Our target is an Hpt domain-containing protein from Acetobacteraceae.

The target sequence: MSAIDPEIAGQLATDLPRDVFRTIVQTFEVDLARLVSEMIAAVKANDLEEYRRGAHGLAGAAGAIGARDLERAARRAMDPKDQTPPVTMIRDIGSLAQAALTELSALAREG

The starting nanobody, numbered sequentially along its chain: EVQLVESGGGLVQPGGSLRLSCAASGRIVFRFAMGWYRQAPGKGRELVAGIDSSGSSIGYADSVKGRFTISRDNAKNTLYLQMNSLRPEDTAVYYCAFNLGGFSSFRVENYYYWGQGTLVTVSS

Modelled complex:
């Protein structure tokens, strides 16, 4: 199972100049790091609204590049009815984000 | 290869209207937010209007609110800017671009892939 939707990965690799694709991957990496850091800070501050706002941003970014498992995890973190502890959600999101970045980086180097 | 081609610019009198179009080739563009930017002579490029991939989140620069309308037709992979009540200060080269986020996340470090631009001249 790939971390990135294969059809979207194909479009990224073939439709974009290589340096444009690399820039998109770098931008995604910066955005993910920022959003995860903001969610962690929100949990430490007991600010669930800010935590869910960060999750909303993450879902949008993940959806744009086809990181479907990461998007799904982010949407669960948005849901106030989901009872998963925020620290567990952040750990799972971190793992899924790393898998997505690894795959995107490899595609950008190859193509 | 993705390309963005702007059209619809021209010379108009103050108070006039123009409709700009941006034809995007390549299916990946649908997944990204898009925007219109402009650059007046001797000035930097500035955001005019942005729209997210779904069309549901839209933002405008204060100087154009109420006069300009951004829209997108994802079936035609085309971005539009309807420009009404044009003023001489709207004179600029207008560019379309796409980036990774919605309009509110147009950050300096976000990548923009630009077209060649279309000139709009508003002359009294």
């Amino acid at each position: 199972m790939s971390a990135i939707d294969p059809e979207i990965a194909g479009q990224l690799a073939t439709d974009l100049p290589r340096d444009v694709f690399r820039t998109i991957v770098q931008t995604f990496e910066v955005d993910l790091a920022r959003l995860v850091s903001e969610m962690i800070a929100a949990v430490k501050a007991n600010d669930l609204e800010e935590y869910r706002r960060g999750a909303h941003g993450l879902a949008g970014a993940a959806g744009a590049i086809g990181a479907r498992d990461l998007e799904r995890a982010a949407r669960r973190a948005m849901d106030p009815k989901d009872q998963t502890p925020p620290v567990t959600m952040i750990r799972d999101i971190g793992s899924l984000a790393q898998a997505a970045l690894t795959e995107l980086s490899a595609l950008a180097r190859e193509g | 290869e993705v390309q963005l081609v702007e059209s619809g610019g021209g010379l108009v009198q103050p108070g006039g209207s123009l409709r700009l179009s941006c034809a995007a080739s390549g299916r990946i563009v649908f997944r990204f937010a898009m925007g219109w930017y402009r650059q007046a002579p001797g000035k930097g490029r500035e955001l005019v209007a942005g729209i997210d991939s779904s069309g549901s989140s839209i933002g405008y620069a204060d100087s154009v609110k109420g006069r300009f309308t951004i829209s997108r037709d994802n079936a035609k992979n085309t971005l539009y800017l309807q420009m009404n009540s044009l003023r001489p200060e709207d004179t600029a080269v207008y560019y379309c671009a796409f980036n990774l986020g919605g309009f509110s996340s147009f950050r300096v470090e976000n990548y923009y892939y630009w077209g060649q631009g279309t000139l709009v001249t508003v002359s009294s």

Every structure here is computed rather than measured, as is every judgment that a mutation strengthens, weakens or preserves binding.

## Mutant 1

We begin with I to R at position 28, in the binder's CDR1, and F to L at position 98, in CDR3. I28 rests against the target's Q11, L12 and L16, and F98 also touches L16.

This mutant is predicted to bind more weakly than the starting design, which remains our baseline. It has no reliable docking position. A charge beside the target's leucines could be costly, as could the smaller side chain at 98.

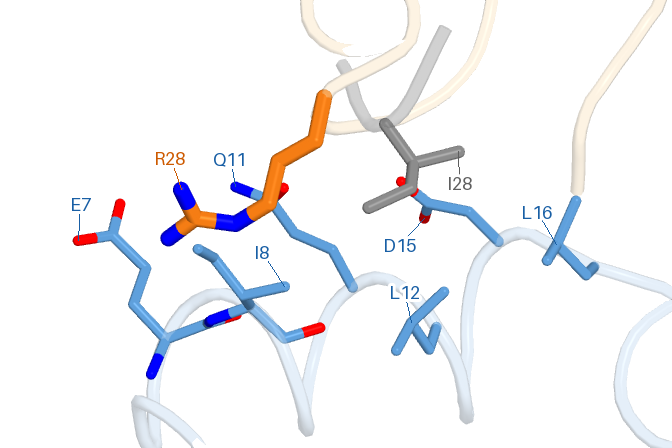
I to R at position 28 near target Q11, L12 and L16, with the old side chain gray, the new one orange and target residues blue. Only one of the repeated predictions is pictured each time, with dashes for its possible hydrogen bonds; the text follows the consensus of the predictions, so the two can differ.

## Mutant 2

Next come R to T at position 31, F to L at 32 and L to E at 100. R31 touches target I8 and A64 and hydrogen-bonds to the backbone of G63 and A64. F32 grazes target L12 and I24, while L100 lies against I24, F28 and I65.

The combination impairs predicted binding, and its placement is uncertain. Threonine probably cannot reach arginine's backbone partners, and glutamate suits a greasy patch poorly.

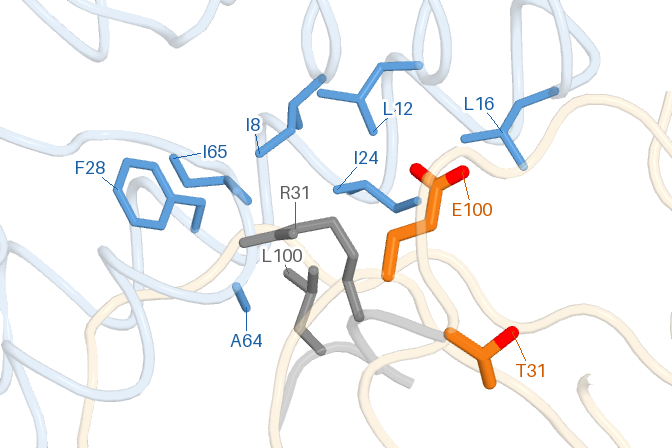
L to E at 100 and R to T at 31, with target I8, I24, F28, A64 and I65.

## Mutant 3

Here we have Y to L at position 111, a CDR3 residue with no lasting hold on the target.

The predicted outcome is essentially unchanged affinity, so the baseline stays. Leucine makes no lasting contact either, which probably explains the tolerance, although the binder's F103 now meets target F28.

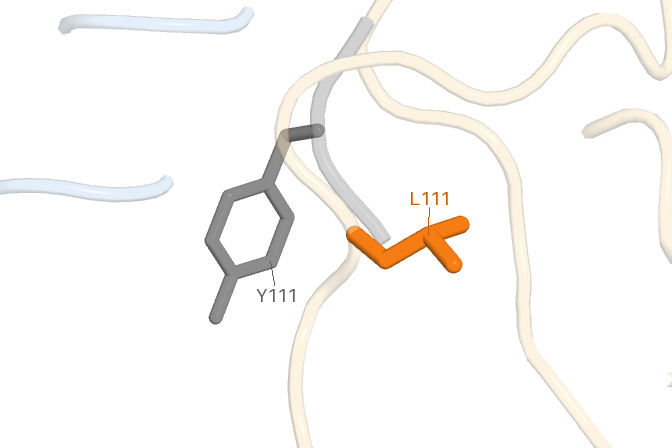
Y to L at 111, with no target residue close enough to draw.

## Mutant 4

Take R to F at position 31 with F to M at 32. The arginine bonds to the target backbone at G63 and A64, and the phenylalanine brushes L12 and I24.

The predicted effect is weaker binding, and no dependable complex emerges. A phenyl ring cannot donate arginine's hydrogen bonds, though the flexible methionine may also contribute.

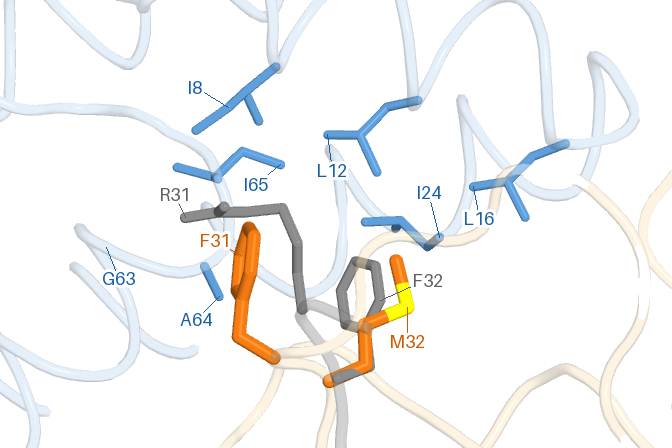
R to F at 31 and F to M at 32, with target L12, I24, G63 and A64.

## Mutant 5

Now consider F to W at position 32 and L to V at 100. F32 skims target L12 and I24, and L100 reaches I24, F28 and I65.

This binder is expected to bind less well than the baseline, and it finds no settled position. Both replacements are hydrophobic, so the trouble may be shape: tryptophan is bulkier, and valine branches close to the backbone.

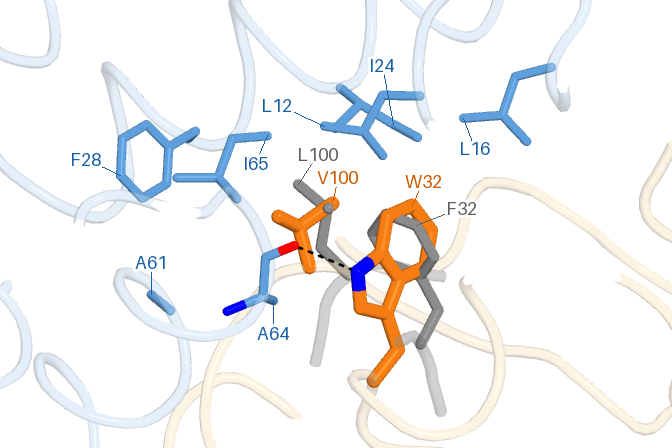
L to V at 100 and F to W at 32, with target L12, I24, F28 and I65.

## Mutant 6

We turn to V to I at position 29 in CDR1 and G to A at 102 in CDR3. Neither original residue consistently touches the target.

The pair improves predicted binding and becomes the baseline. I29 grazes target L16, and A102 grazes H56 and G57. The binder's F32 settles onto L12, Y112 gains I24, and L100 trades I24 for A61, while V2 loses L16. These small additions may help seat the loops, but we cannot credit either alone.

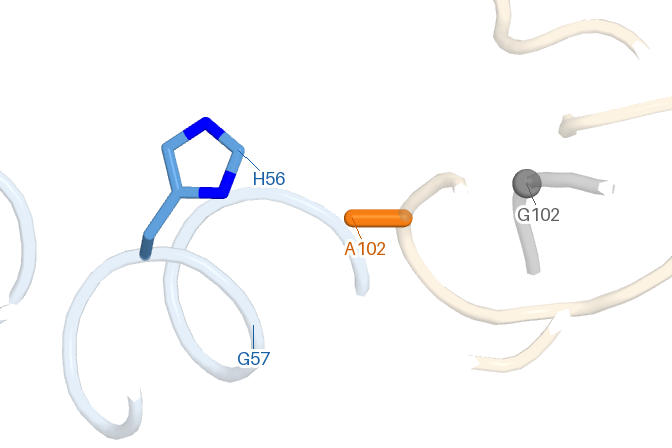
G to A at 102, beside target H56 and G57.

## Mutant 7

Our next mutation is L to G at position 100. In the current baseline, this leucine presses against target T27, F28 and A61.

The prediction is a gain of affinity, and we carry glycine forward. It only skims target I24 and T27, but the binder shifts. A102 now rests on target A61 and F103 on D31 and L35, while Y112 leaves I24 and T27. Removing the leucine apparently lets the neighboring part of CDR3 lie against the helices, so even a side chain that makes contacts can be in the way.

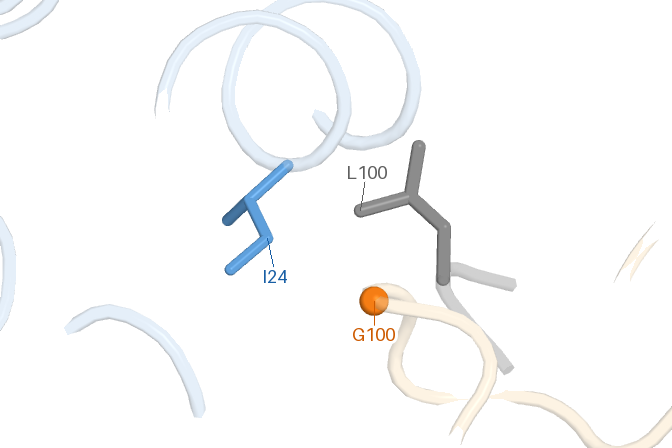
L to G at 100, beside target I24.

## Mutant 8

Back in CDR1, we try R to H at position 27 and I to V at 28. R27 has no regular partner, while I28 sits on target Q11, L12 and L16.

Binding is predicted to weaken, so the glycine design stays. H27 just reaches target Q11, and V28 keeps Q11 and L12 but swaps L16 for D15. The binder moves, gaining backbone hydrogen bonds to target D15 and D31 and a contact between F98 and L16. However, A102 leaves A61, and F103 leaves D31 and L35. That lost packing may outweigh the gains.

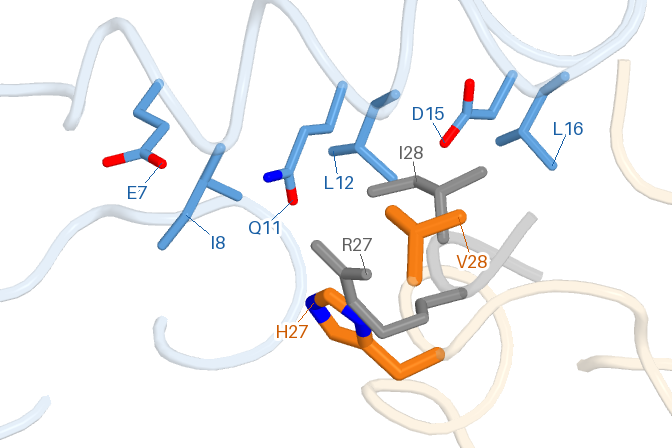
I to V at 28 and R to H at 27, with target Q11, L12, D15 and L16.

## Mutant 9

This mutant combines F to I at position 32 with A to W at 102. F32 now nestles among target L12, I24 and A64, and A102 lies on A61.

Modelled binding is much weaker than the baseline's, with no trustworthy placement. Tryptophan may be too large for alanine's spot against the helix, and isoleucine may not fill the space the ring leaves.

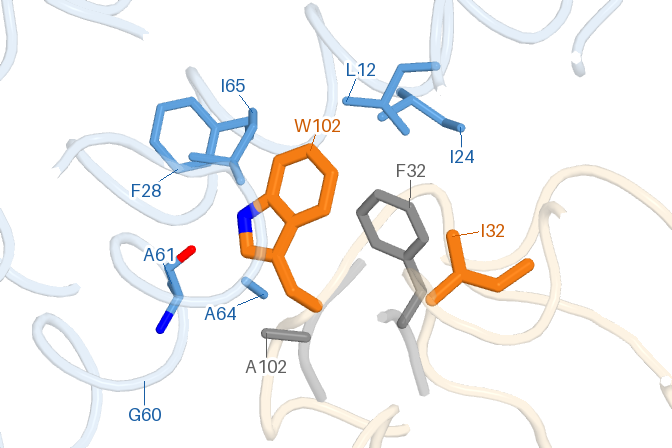
A to W at 102 and F to I at 32, with target L12, I24, A61 and A64.

## Mutant 10

Consider F to Y at position 32, S to I at 53 and G to I at 100. F32 contacts target L12, I24 and A64. S53, in CDR2, brushes G60 and A64, and G100 brushes I24 and T27.

Together they sharply impair predicted binding and leave the docking unresolved. Tyrosine brings a hydroxyl into nonpolar surroundings, and isoleucine at 100 may restore the crowding that glycine seemed to relieve.

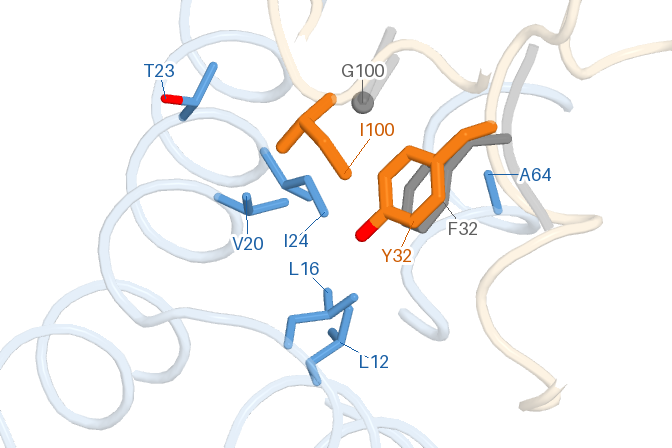
F to Y at 32 and G to I at 100, with target L12, T23, I24 and A64.

## Mutant 11

Now we make I to P at position 28, G to D at 101 and Y to R at 112. I28 covers target Q11, L12 and L16, G101 grazes T27, and Y112 leans on T23.

The predicted outcome is a large loss of affinity, without a convincing complex. Proline could distort CDR1, and aspartate could be repelled by the target's D31, but the causes cannot be separated.

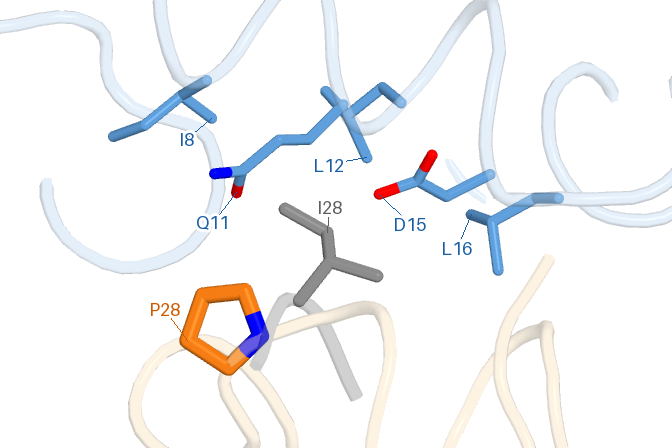
I to P at 28, near target Q11, L12 and L16.

## Mutant 12

Next are F to S at position 32 and A to V at 102. The ring lies against target L12, I24 and A64, and the alanine against A61.

Binding is expected to get much weaker, and the binder's position is uncertain. Serine would leave the hydrophobic patch largely uncovered, while even valine might crowd the helix.

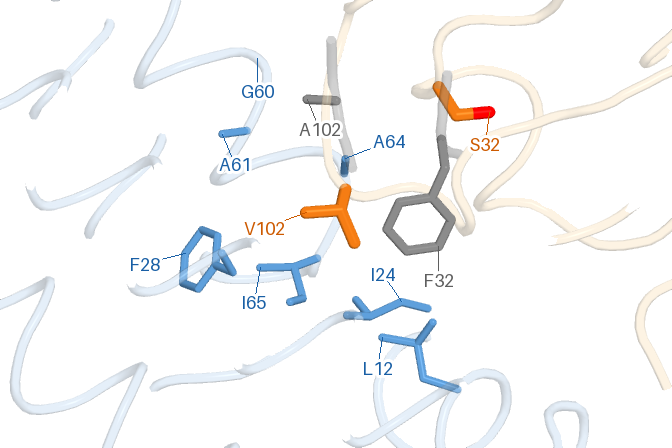
A to V at 102 and F to S at 32, with target L12, I24, A61 and A64.

## Mutant 13

Here I to V at position 28 accompanies G to N at 101. I28 touches target Q11, L12 and L16, while G101 only skims T27.

This binder is predicted to bind far more weakly than the baseline. V28 keeps isoleucine's partners and adds target D15, and the binder's E1 gains P17. N101 hydrogen-bonds to target D31 and rests on A61, but A102 loses A61, and F103 loses D31 and A61. Asparagine seems to displace its neighbors, and its hydrogen bond may be poor compensation.

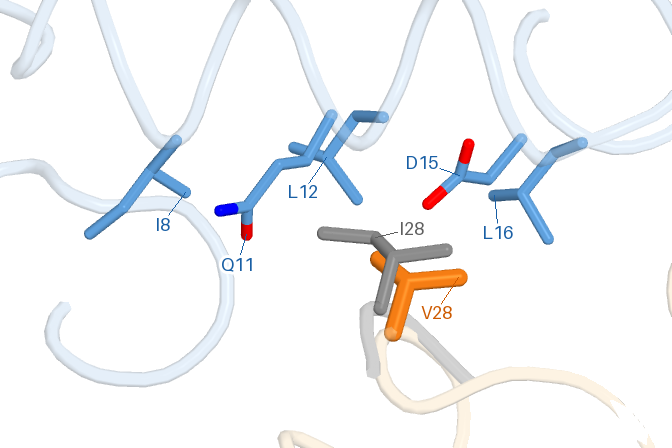
I to V at 28, with target Q11, L12, D15 and L16.

## Mutant 14

We combine F to Y at position 32, F to M at 98 and A to H at 102. F32 meets target L12, I24 and A64, F98 meets V20, and A102 meets A61.

The set greatly reduces predicted binding and yields no reliable arrangement. Plausibly, larger and more polar side chains at 32 and 102 fit these nonpolar sites badly. The part played by methionine is unknown.

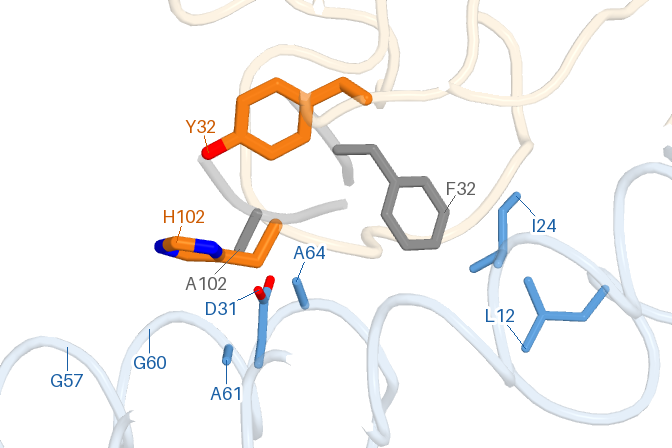
A to H at 102 and F to Y at 32, with target L12, I24, A61 and A64.

## Mutant 15

Take I to V at position 28 with F to D at 32. Both original residues touch target L12, with I28 also on Q11 and L16, and F32 on I24 and A64.

The prediction is a steep drop in affinity, with no clear docking position. Aspartate is the natural suspect, since burying a charge among hydrocarbon side chains is expensive, though valine may add to the cost.

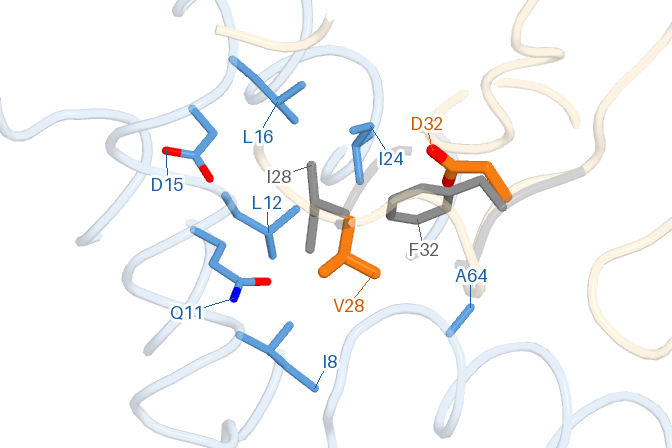
I to V at 28 and F to D at 32, with target L12, L16, I24 and A64.

## Mutant 16

Within CDR1, we make I to V at position 28, R to N at 31 and F to I at 32. Between them, the original residues cover target I8, Q11, L12, L16, I24 and A64, and R31 bonds to the backbone of G63 and A64.

The expected effect is much weaker binding, and the complex is poorly defined. Each replacement is smaller, so the loop may fall short of both its packing and hydrogen-bonding partners.

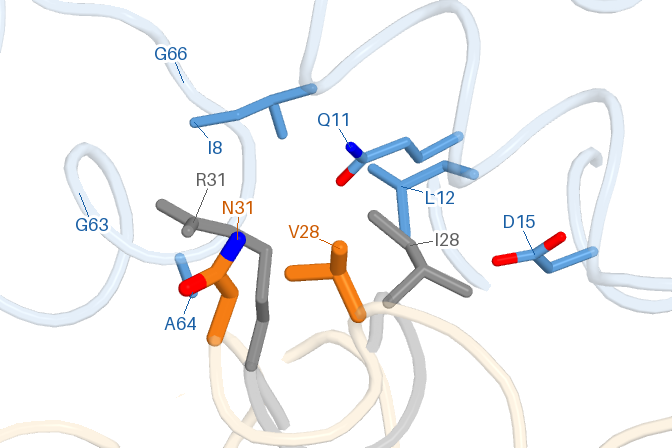
R to N at 31 and I to V at 28, with target I8, L12, G63 and A64.

## Mutant 17

We move to I to T at position 58 in CDR2 and S to F at 104 in CDR3. Neither original residue maintains contact with the target.

This mutant is predicted to bind more strongly and becomes the baseline. Neither new residue holds the target either, so the contacts do not explain the gain.

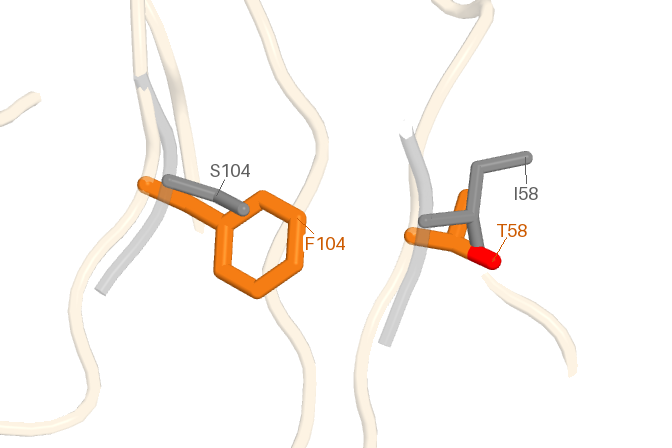
I to T at 58 and S to F at 104, with no target residue close enough to draw.

## Mutant 18

In CDR3, we try G to P at position 100, N to D at 110 and Y to Q at 112. G100 brushes target I24 and T27, and N110 has no stable partner. Y112 rests on target V20 and T23 and hydrogen-bonds to T23.

The combination improves predicted binding, and we keep it. P100 sits against target T23 and I24, D110 has no lasting contact, and Q112 only grazes V20 and T23. The binder's V2 regains L16. Compact proline may add packing and stiffen the loop without leucine's reach, though its effect is not isolated.

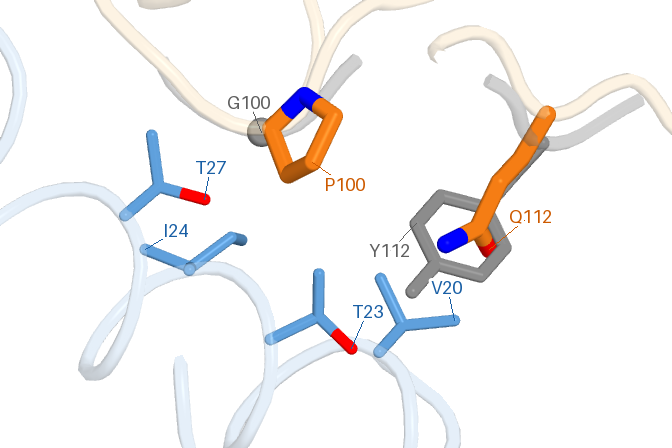
G to P at 100 and Y to Q at 112, with target V20, T23, I24 and T27.

## What this target wants

Mutant 18 is the best design overall, with a confidently modelled interface and far stronger predicted binding than the start. It carries I29, T58, P100, A102, F104, D110 and Q112.

Its sequence: EVQLVESGGGLVQPGGSLRLSCAASGRIIFRFAMGWYRQAPGKGRELVAGIDSSGSSTGYADSVKGRFTISRDNAKNTLYLQMNSLRPEDTAVYYCAFNPGAFFSFRVEDYQYWGQGTLVTVSS

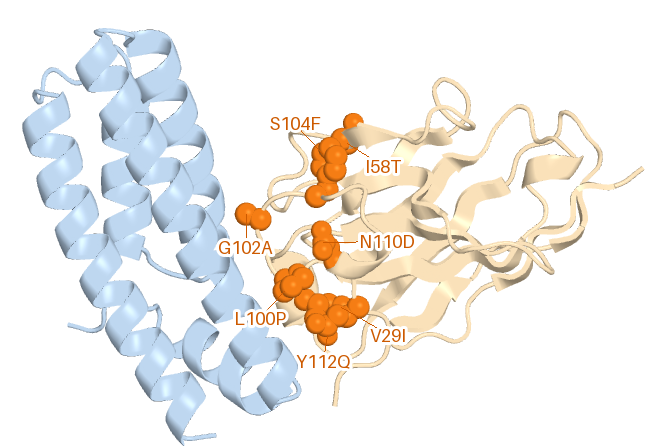
The whole final complex, with the target pale blue, the binder pale orange and side chains that differ from the start as orange spheres.

The predictions favor a largely hydrophobic interface built from CDR1 and CDR3. In CDR1, they favor isoleucine at 28 on target Q11, L12 and L16, and phenylalanine at 32 on L12, I24 and A64. Arginine at 31 supplies a long hydrogen-bond donor for the target backbone at G63 and A64, despite the like charge of target R68 nearby. Every mutant altering these positions fares worse, though none alters just one residue.

In CDR3, they favor phenylalanine at 98 on target V20 and I24, and a compact residue at 100, glycine or proline. Next come glycine at 101, alanine at 102 against target A61, and phenylalanine at 103 across D31, L35, G57 and A61. The framework's V2 and W114 cover target L16 and V20, while position 111 tolerates leucine.

The predictions argue against charges on the hydrophobic patch, shortened side chains at CDR1's contact positions, and bulk at positions 100 to 102. Above all, they disfavor new contacts, even hydrogen bonds, that come at the price of lifting the binder's A102 and F103 off the target's helices.